Scientist: The target is L-dopachrome isomerase from Desulfovibrionaceae.

Target sequence: MPFIKVETNVRVRDVAGSTKRLSELAAELLDKPEIYVLAVLEPEKSLIFGGTPDPAAYVTLDSIRLPEDRIPKFSAAVCAFLEKEYSIPGNRVYIAFSDIMPHRFGWDGRTF

Starting antibody Fv, numbered sequentially along each chain: VH: QVQLQESGPGLVAPSQSLSITCTVSGFSPPEPVDNWVRQPPGKGLEWLGMIFAIGKTNYNSALKSRLSISKDNSKSQVFLKMNSLHTDDTARYYCARYEDLGLEYWGQGTTLTVSS VL: DIVLTQSPASLSASVGETVTITCRASGNIVYSLAWYQQKQGKSPQLLVYSASRLADGVPSRFSGSGSGTQYSLKINSLQPEDFGSYYCQHSYKDVATFGGGTKLEIK

Computed backbone of the complex, before any changes:
Amino acid sequence: MPFIKVETNVRVRDVAGSTKRLSELAAELLDKPEIYVLAVLEPEKSLIFGGTPDPAAYVTLDSIRLPEDRIPKFSAAVCAFLEKEYSIPGNRVYIAFSDIMPHRFGWDGRTF
Amino acid sequence: QVQLQESGPGLVAPSQSLSITCTVSGFSPPEPVDNWVRQPPGKGLEWLGMIFAIGKTNYNSALKSRLSISKDNSKSQVFLKMNSLHTDDTARYYCARYEDLGLEYWGQGTTLTVSS
Amino acid sequence: DIVLTQSPASLSASVGETVTITCRASGNIVYSLAWYQQKQGKSPQLLVYSASRLADGVPSRFSGSGSGTQYSLKINSLQPEDFGSYYCQHSYKDVATFGGGTKLEIK
């Protein structure tokens, strides 16, 4: 039930492959089956961070039962992924983490 | 609240096939993952495979050539089939349900004896 | 395939003691580890999921820890109802494997 989205101003040559690796990262970090992960990669966005258009990203990571005590490790892992995959330094990344209430999260015409 | 119950043949001759049914009752979230696990007498637990809500299956790599897991959502049933039985396949067979934590719900298990 | 090596295979302890059971993975499984208790003649029951999170209704004397390739289950102040077998299990990348089990006998 994880959702991960990366919005970035960098160009990505292999969008499909990069999105697949992003999906795998979310499943791994949250310890959930990848088949239930929704991953979104939005490259080439108009971004200004700290007044400059240098490489930057905004990441959303949502899950049911998000483990609060692991959020610092998730932040580090996402930043490491973005630096390795897109050469985006971690000090130009914001990440929003959301713990989604099951009854407010829908799938297949139902809620969790 | 969720309850699982296995039913199977009990005794089977070598080289024949096993069919076991897991009947599930009670409410689950929309994305349960059902698992088959066996335990030979006096030994540990062995994972056999799983089936996702959408029907995809994954199997224990050592056994996958002999295994098939399927389900019938209209009857709330999950099926295990195993071909080419050996005496080593003598075990208690469990179904178990993953809802989001781990294998949260287990059946009582059904014993299969493979004997000549 | 990821192999889980669980130790010890058996141990005996007295009521009130603290015990630790370990589980080593042959590769990084990134918190994808659960612990199960199986009492004699019963089905397994989930104790710990995601390495360190207690399942509902599990007493706080149980605790899980670890990351990467090394994990442990600690039982503080053993009670008579804690005897039985314990299994670790990973579910990393949508396949699963159990450890070999630890038989805990209460003296």

Colleague: Every structure and binding outcome here is predicted by computer, not measured.

Scientist: What's the verdict on light-chain V30K?

Colleague: Predicted to be beneficial, so it enters the parent, our best design so far. In CDR-L1, Val30 only rests against the target's Glu28. Lysine forms a salt bridge with that acid, which probably explains the gain.

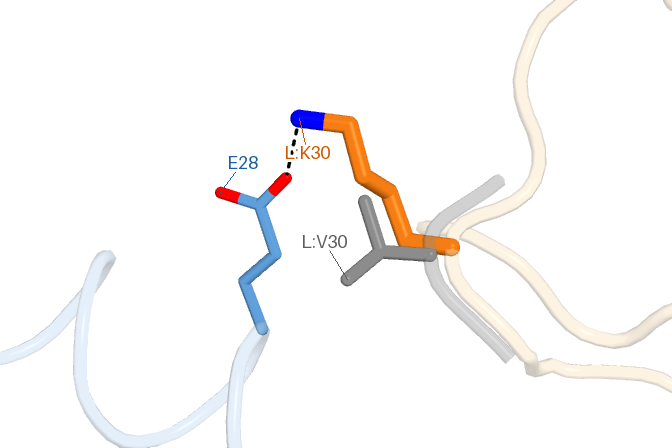
Light-chain V30K beside target Glu28, with the old side chain gray, the new one orange and target residues blue. Only one of the repeated predictions is pictured each time, with dashes for its possible hydrogen bonds; the text goes by what most predictions agree on, which may be fewer bonds.

Scientist: I'm worried heavy-chain D100W might wreck binding. Should I be?

Colleague: Binding is predicted to worsen, yes. Asp100 in CDR-H3 forms salt bridges with the target's Lys32 and Arg65. Tryptophan reaches target Ile64, Pro102 and Phe112, but that extra surface apparently can't replace the charge pairing. Light-chain Ser50 also loses a hydrogen bond to target Arg70.

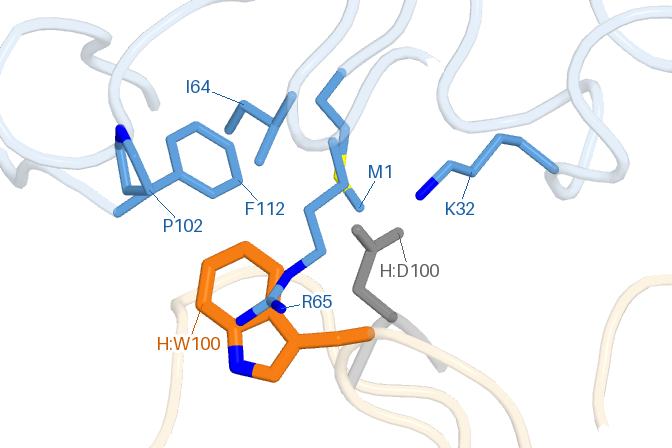
Heavy-chain D100W among target Met1, Lys32, Ile64, Arg65, Pro102 and Phe112.

Scientist: Does light-chain K30G + R53K reduce binding?

Colleague: Yes, sharply in the prediction, with no reliable complex emerging. Glycine can't keep Lys30's salt bridge to target Glu28. In CDR-L2, lysine retains Arg53's charge but may not reproduce its fit against target Pro67 and Asp69. Either change could be responsible.

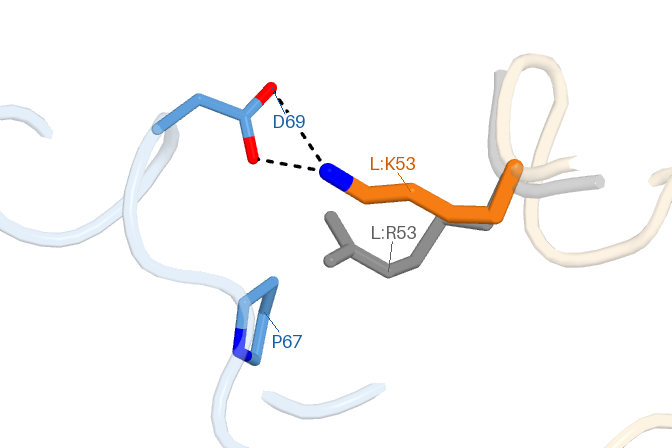
Light-chain R53K near target Pro67 and Asp69.

Scientist: How do you rate light-chain S32G?

Colleague: Very harmful, the model suggests, and it can't place the antibody with confidence. Ser32 in CDR-L1 hydrogen-bonds to the target's Asp31. Glycine removes the hydroxyl and may also loosen the loop.

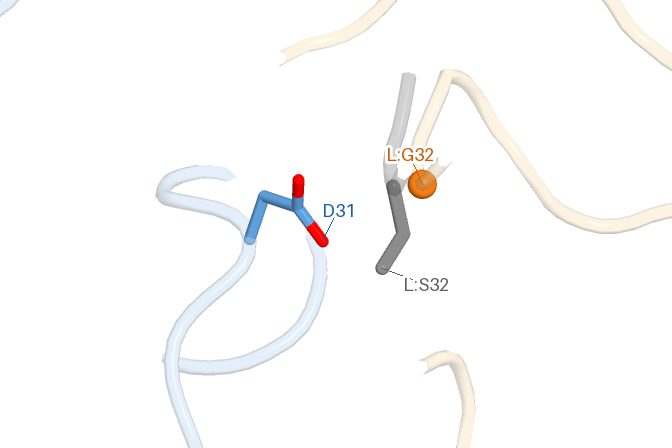
Light-chain S32G beside target Asp31.

Scientist: How would heavy-chain F52N + light-chain A51G change engagement with the target?

Colleague: Predicted engagement is much weaker, with no trustworthy arrangement. Phe52 in CDR-H2 covers the target's Pro33 and Ile35, a nonpolar patch ill suited to asparagine. Ala51 in CDR-L2 only grazes target Arg70. I suspect the lost ring, but neither change appears alone.

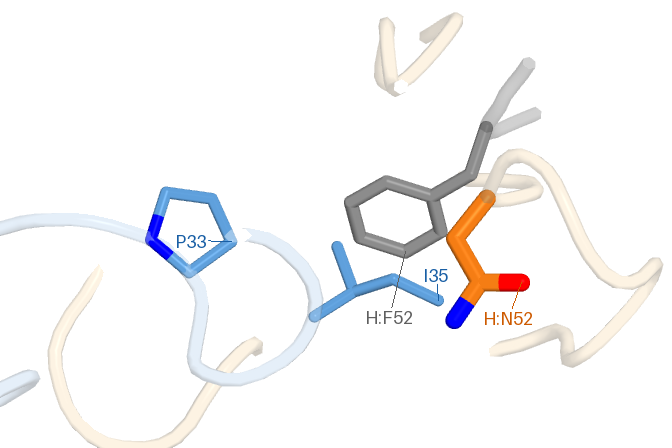
Heavy-chain F52N near target Pro33 and Ile35.

Scientist: And the verdict on heavy-chain P32M + D100E?

Colleague: Strongly detrimental in the model, leaving the binding mode uncertain. Pro32 in CDR-H1 just brushes target Tyr36, and methionine is longer and more flexible. Glutamate keeps Asp100's charge, but its extra length might misalign the salt bridges to target Lys32 and Arg65. The two effects can't be separated.

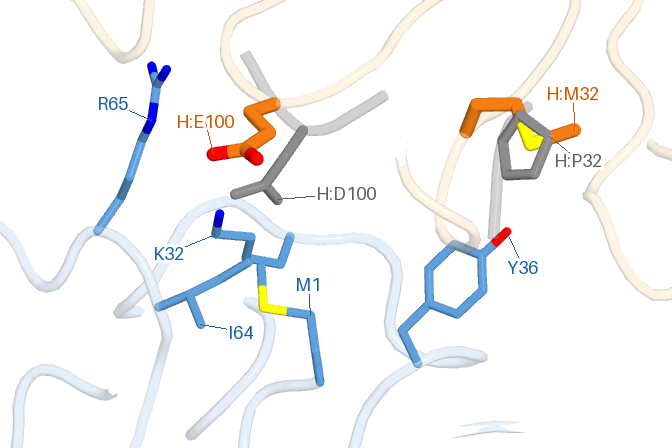
Heavy-chain P32M + D100E with target Met1, Lys32, Tyr36, Ile64 and Arg65.

Scientist: Should I worry about heavy-chain E31Q?

Colleague: No, it should greatly enhance binding, and this variant becomes the parent. Glu31 in CDR-H1 lies against the target's Tyr36, Trp107 and Phe112. Glutamine keeps that packing and trades a backbone hydrogen bond with Tyr36 for a bond to the backbone of target Met1. A neutral amide probably suits this aromatic pocket better than a charge.

Heavy-chain Phe52 and Ala53 also settle against Tyr36, with Ala53 making a backbone hydrogen bond. The gain comes despite light-chain Tyr31 and Ser50 losing hydrogen bonds to target Lys73 and Arg70, respectively.

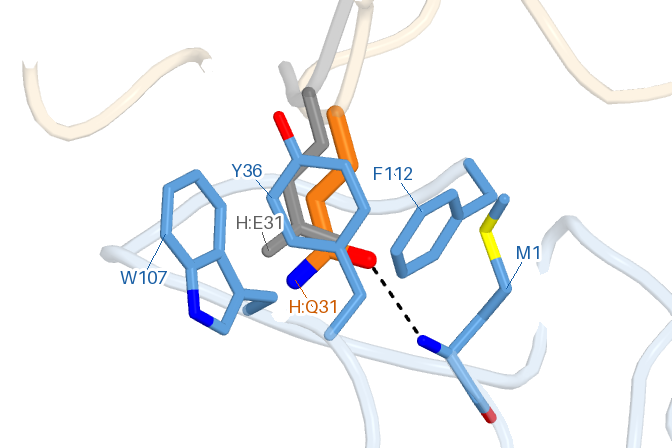
Heavy-chain E31Q among target Met1, Tyr36, Trp107 and Phe112.

Scientist: Does light-chain Y31F reduce binding?

Colleague: No, predicted binding holds about level, and the parent stays. This CDR-L1 ring still leans on target Arg70 but loses its hydrogen bond to the backbone of target Leu29. The hydroxyl seems dispensable.

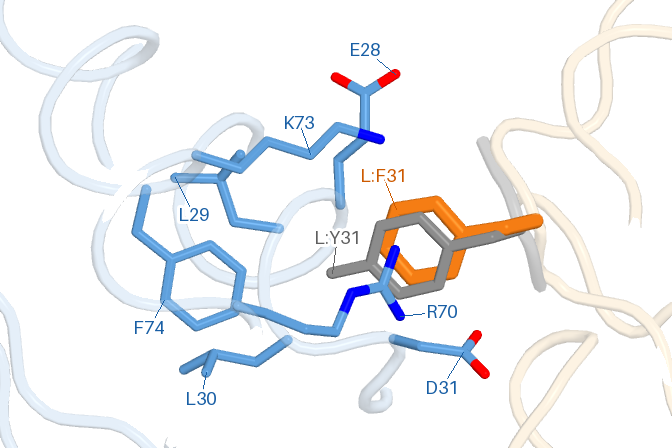
Light-chain Y31F with nearby target residues including Leu29, Arg70 and Lys73.

Scientist: How does heavy-chain Q31M rate?

Colleague: Harmful, going by the prediction. Methionine touches the same target aromatics, and Met1 too, but can't make glutamine's hydrogen bond to the Met1 backbone. Being uncharged and filling the space apparently isn't enough.

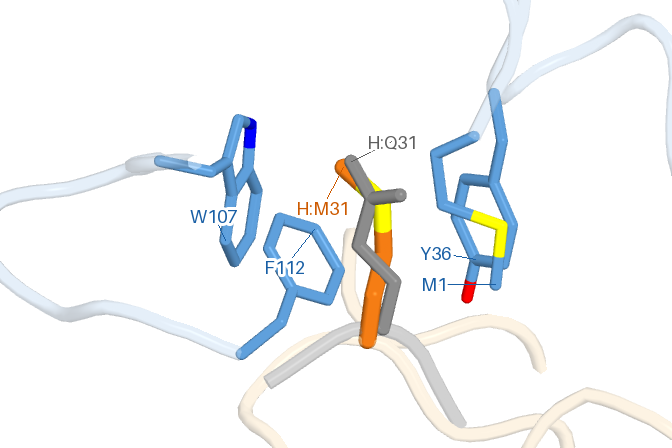
Heavy-chain Q31M among target Met1, Tyr36, Trp107 and Phe112.

Scientist: What would heavy-chain P32T + Y98W do to engagement?

Colleague: They strengthen it in the model, and both join the parent. Thr32 keeps proline's backbone hydrogen bond to target Tyr36. In CDR-H3, Tyr98 contacts target Pro33, while the larger tryptophan also spans Met1 and Tyr36. That broader coverage may be the benefit, though no variant isolates it. Meanwhile, heavy-chain Val33 leaves target Tyr36, and light-chain Tyr31 lets go of target Leu29 and Arg70.

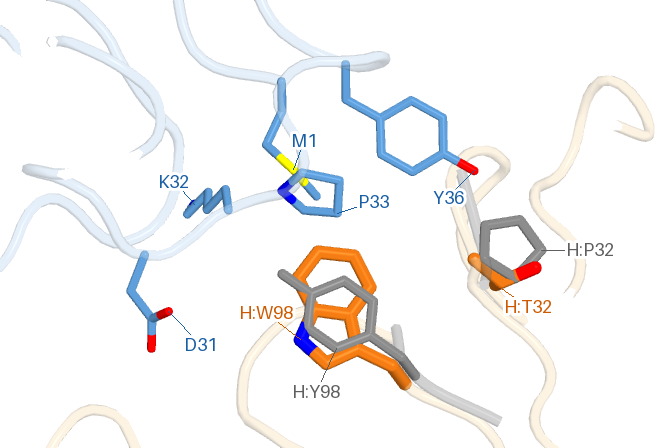
Heavy-chain P32T + Y98W with target Met1, Asp31, Lys32, Pro33 and Tyr36.

Scientist: Your verdict on heavy-chain P29L?

Colleague: Detrimental, as computed. Both side chains meet target Phe112, but the CDR-H1 neighbors suffer. Ser28 loses its backbone hydrogen bond to target Arg110, and Pro30 slips off target Arg110 and Thr111. Proline's rigidity probably holds this loop in shape.

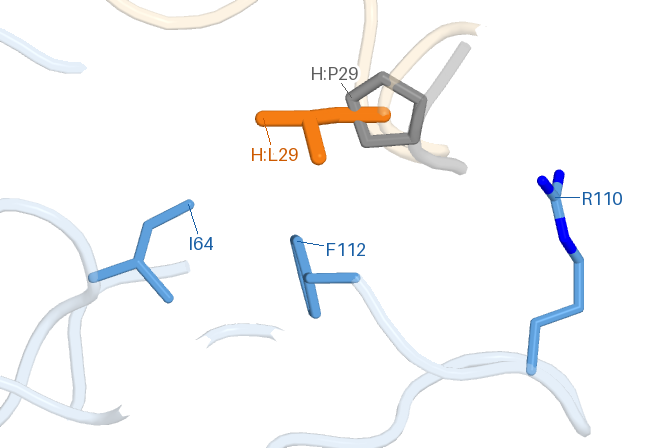
Heavy-chain P29L near target Ile64, Arg110 and Phe112.

Scientist: Could heavy-chain Q31I + I54T wreck binding?

Colleague: Yes, it's predicted to worsen greatly. Ile31 stays in the aromatic pocket but lacks the hydrogen bond to target Met1. In CDR-H2, Ile54 nestles against target Ile35 and Trp107, which the smaller, polar threonine hardly reaches. Light-chain Ser52 and Tyr92 also lose hydrogen bonds. New CDR-H3 contacts with target Lys32 don't compensate, and both changes may contribute.

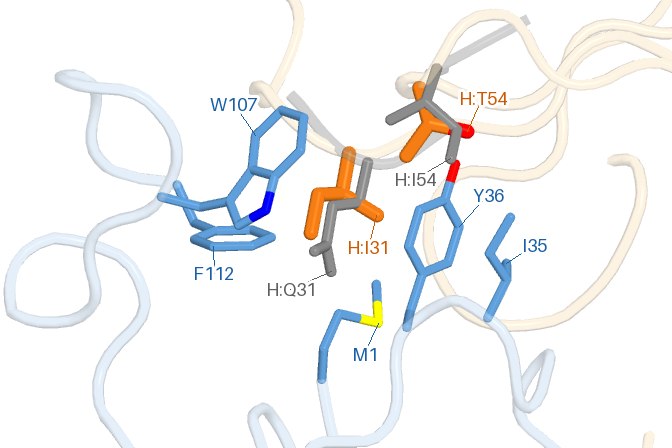
Heavy-chain Q31I + I54T with target Met1, Ile35, Tyr36, Trp107 and Phe112.

Scientist: Does heavy-chain T32S + light-chain R53F reduce binding?

Colleague: Yes, the model expects a reduction. Serine preserves the backbone bond to target Tyr36. Phenylalanine lies along target Pro67, Asp69 and Arg70, relieving Arg53's like-charge approach to Arg70 but giving up its salt bridge with Asp69. Light-chain Tyr31 regains contacts too. The lost bridge is the likelier cause, though T32S isn't cleared.

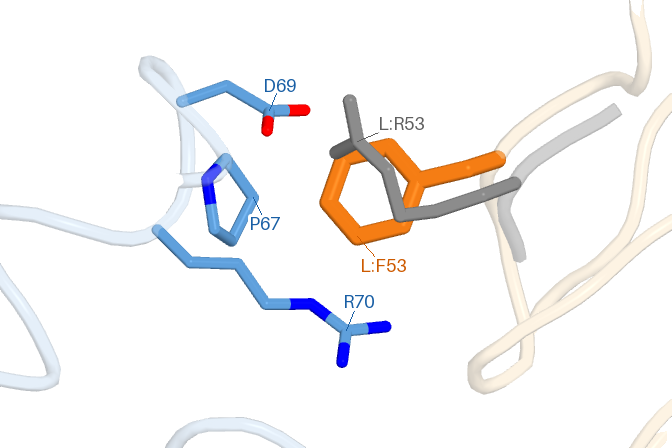
Light-chain R53F beside target Pro67, Asp69 and Arg70.

Scientist: How would you rate heavy-chain Q31V + light-chain D94Y?

Colleague: Very harmful, by prediction. Valine, like methionine and isoleucine, keeps the aromatic contacts without bonding to target Met1. In CDR-L3, Tyr94 retains aspartate's contact with target Pro33 and adds a hydrogen bond to the backbone of target Glu34. Losing glutamine fits the earlier pattern, but the tyrosine's own effect is unknown.

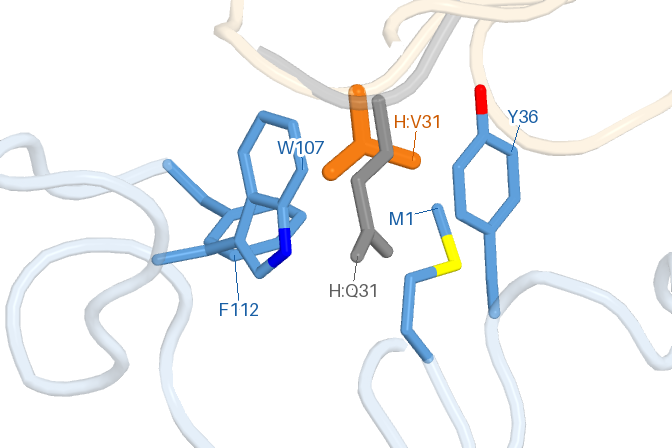
Heavy-chain Q31V among target Met1, Tyr36, Trp107 and Phe112.

Scientist: How would light-chain Y92Q affect engagement?

Colleague: It weakens computed engagement. Tyr92 in CDR-L3 both rests against and hydrogen-bonds to target Glu28. Glutamine makes no lasting contact, perhaps for lack of reach, and light-chain Asp94 drifts off target Pro33.

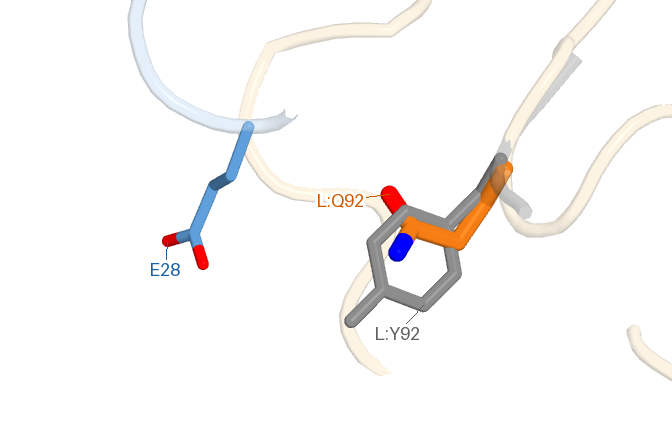
Light-chain Y92Q near target Glu28.

Scientist: What's the verdict on heavy-chain F27E?

Colleague: About neutral in the prediction, so the parent stays. Phe27 in CDR-H1 only skims target Arg110 and Phe112. Glutamate skims Arg110 without forming a salt bridge, so this position seems peripheral.

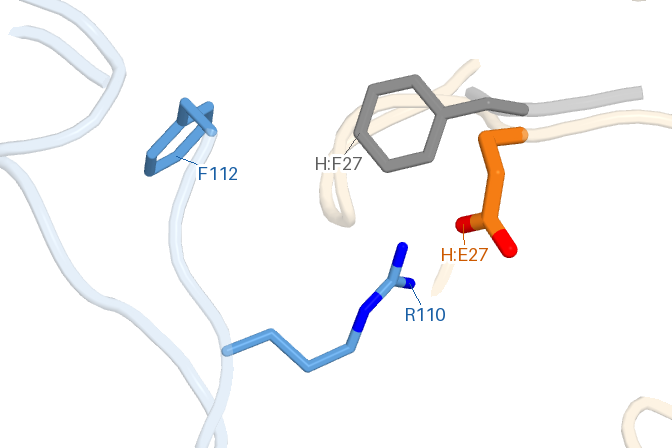
Heavy-chain F27E near target Arg110 and Phe112.

Scientist: Should heavy-chain S28I + light-chain D94V worry me?

Colleague: Yes, modelled binding is far worse. Ile28 keeps serine's backbone hydrogen bond to target Arg110, while Val94 loses aspartate's contact with target Pro33. Heavy-chain Phe27 gains contact with target Phe112 as Pro29 loses it, and heavy-chain Asp100 leaves target Met1. These shifts don't clearly explain so large a drop, or which change causes it.

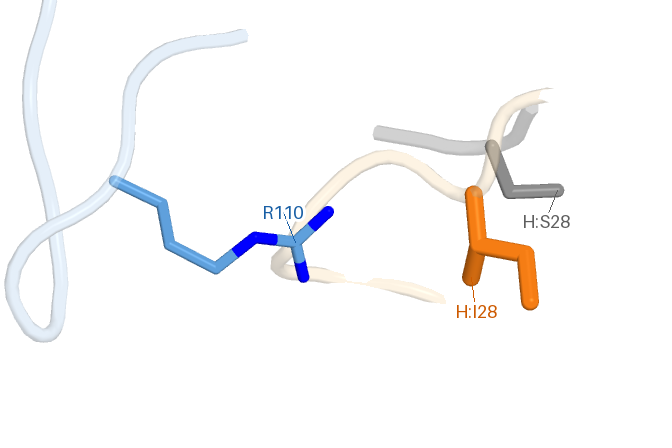
Heavy-chain S28I beside target Arg110.

Scientist: Which design is best overall?

Colleague: The one carrying light-chain V30K and heavy-chain E31Q + P32T + Y98W. It is predicted to bind far better than the start, with a confidently modelled interface.

Final sequence: VH: QVQLQESGPGLVAPSQSLSITCTVSGFSPPQTVDNWVRQPPGKGLEWLGMIFAIGKTNYNSALKSRLSISKDNSKSQVFLKMNSLHTDDTARYYCARWEDLGLEYWGQGTTLTVSS VL: DIVLTQSPASLSASVGETVTITCRASGNIKYSLAWYQQKQGKSPQLLVYSASRLADGVPSRFSGSGSGTQYSLKINSLQPEDFGSYYCQHSYKDVATFGGGTKLEIK

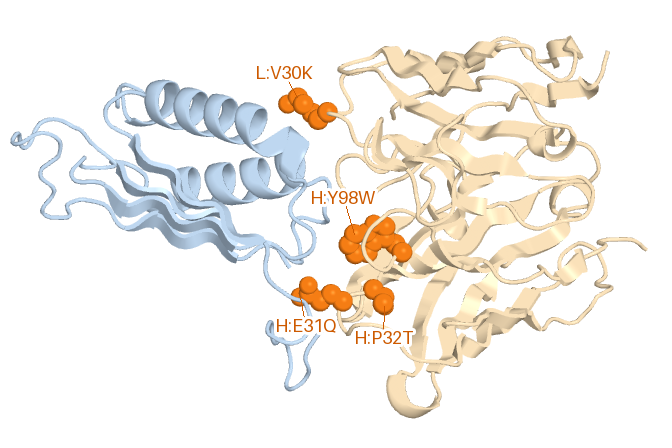
The final complex, with the target pale blue, the binder pale orange and side chains that differ from the start as orange spheres.

Scientist: So what does this target want from a binder?

Colleague: The predictions favor a neutral hydrogen-bonding side chain, glutamine, at heavy-chain position 31, lying against target Tyr36, Trp107 and Phe112 and reaching the Met1 backbone. They favor heavy-chain Pro29 for loop shape. Heavy-chain Phe52, Ile54 and Trp98 give nonpolar cover to the target's Pro33, Ile35 and Tyr36, though their support comes from paired changes.

Around that core, they favor matched charges and hydrogen bonds: heavy-chain Asp100 for target Lys32 and Arg65, light-chain Ser32 for target Asp31, light-chain Tyr92 for target Glu28, and probably light-chain Arg53 for target Asp69. Light-chain Lys30 helps when introduced, although its salt bridge isn't among the final model's contacts. Heavy-chain position 27 and the hydroxyl of light-chain Tyr31 look tolerant of change.

They argue against an acidic or purely hydrophobic side chain at heavy-chain position 31, glycine at light-chain position 32, and trading a salt bridge for bulk.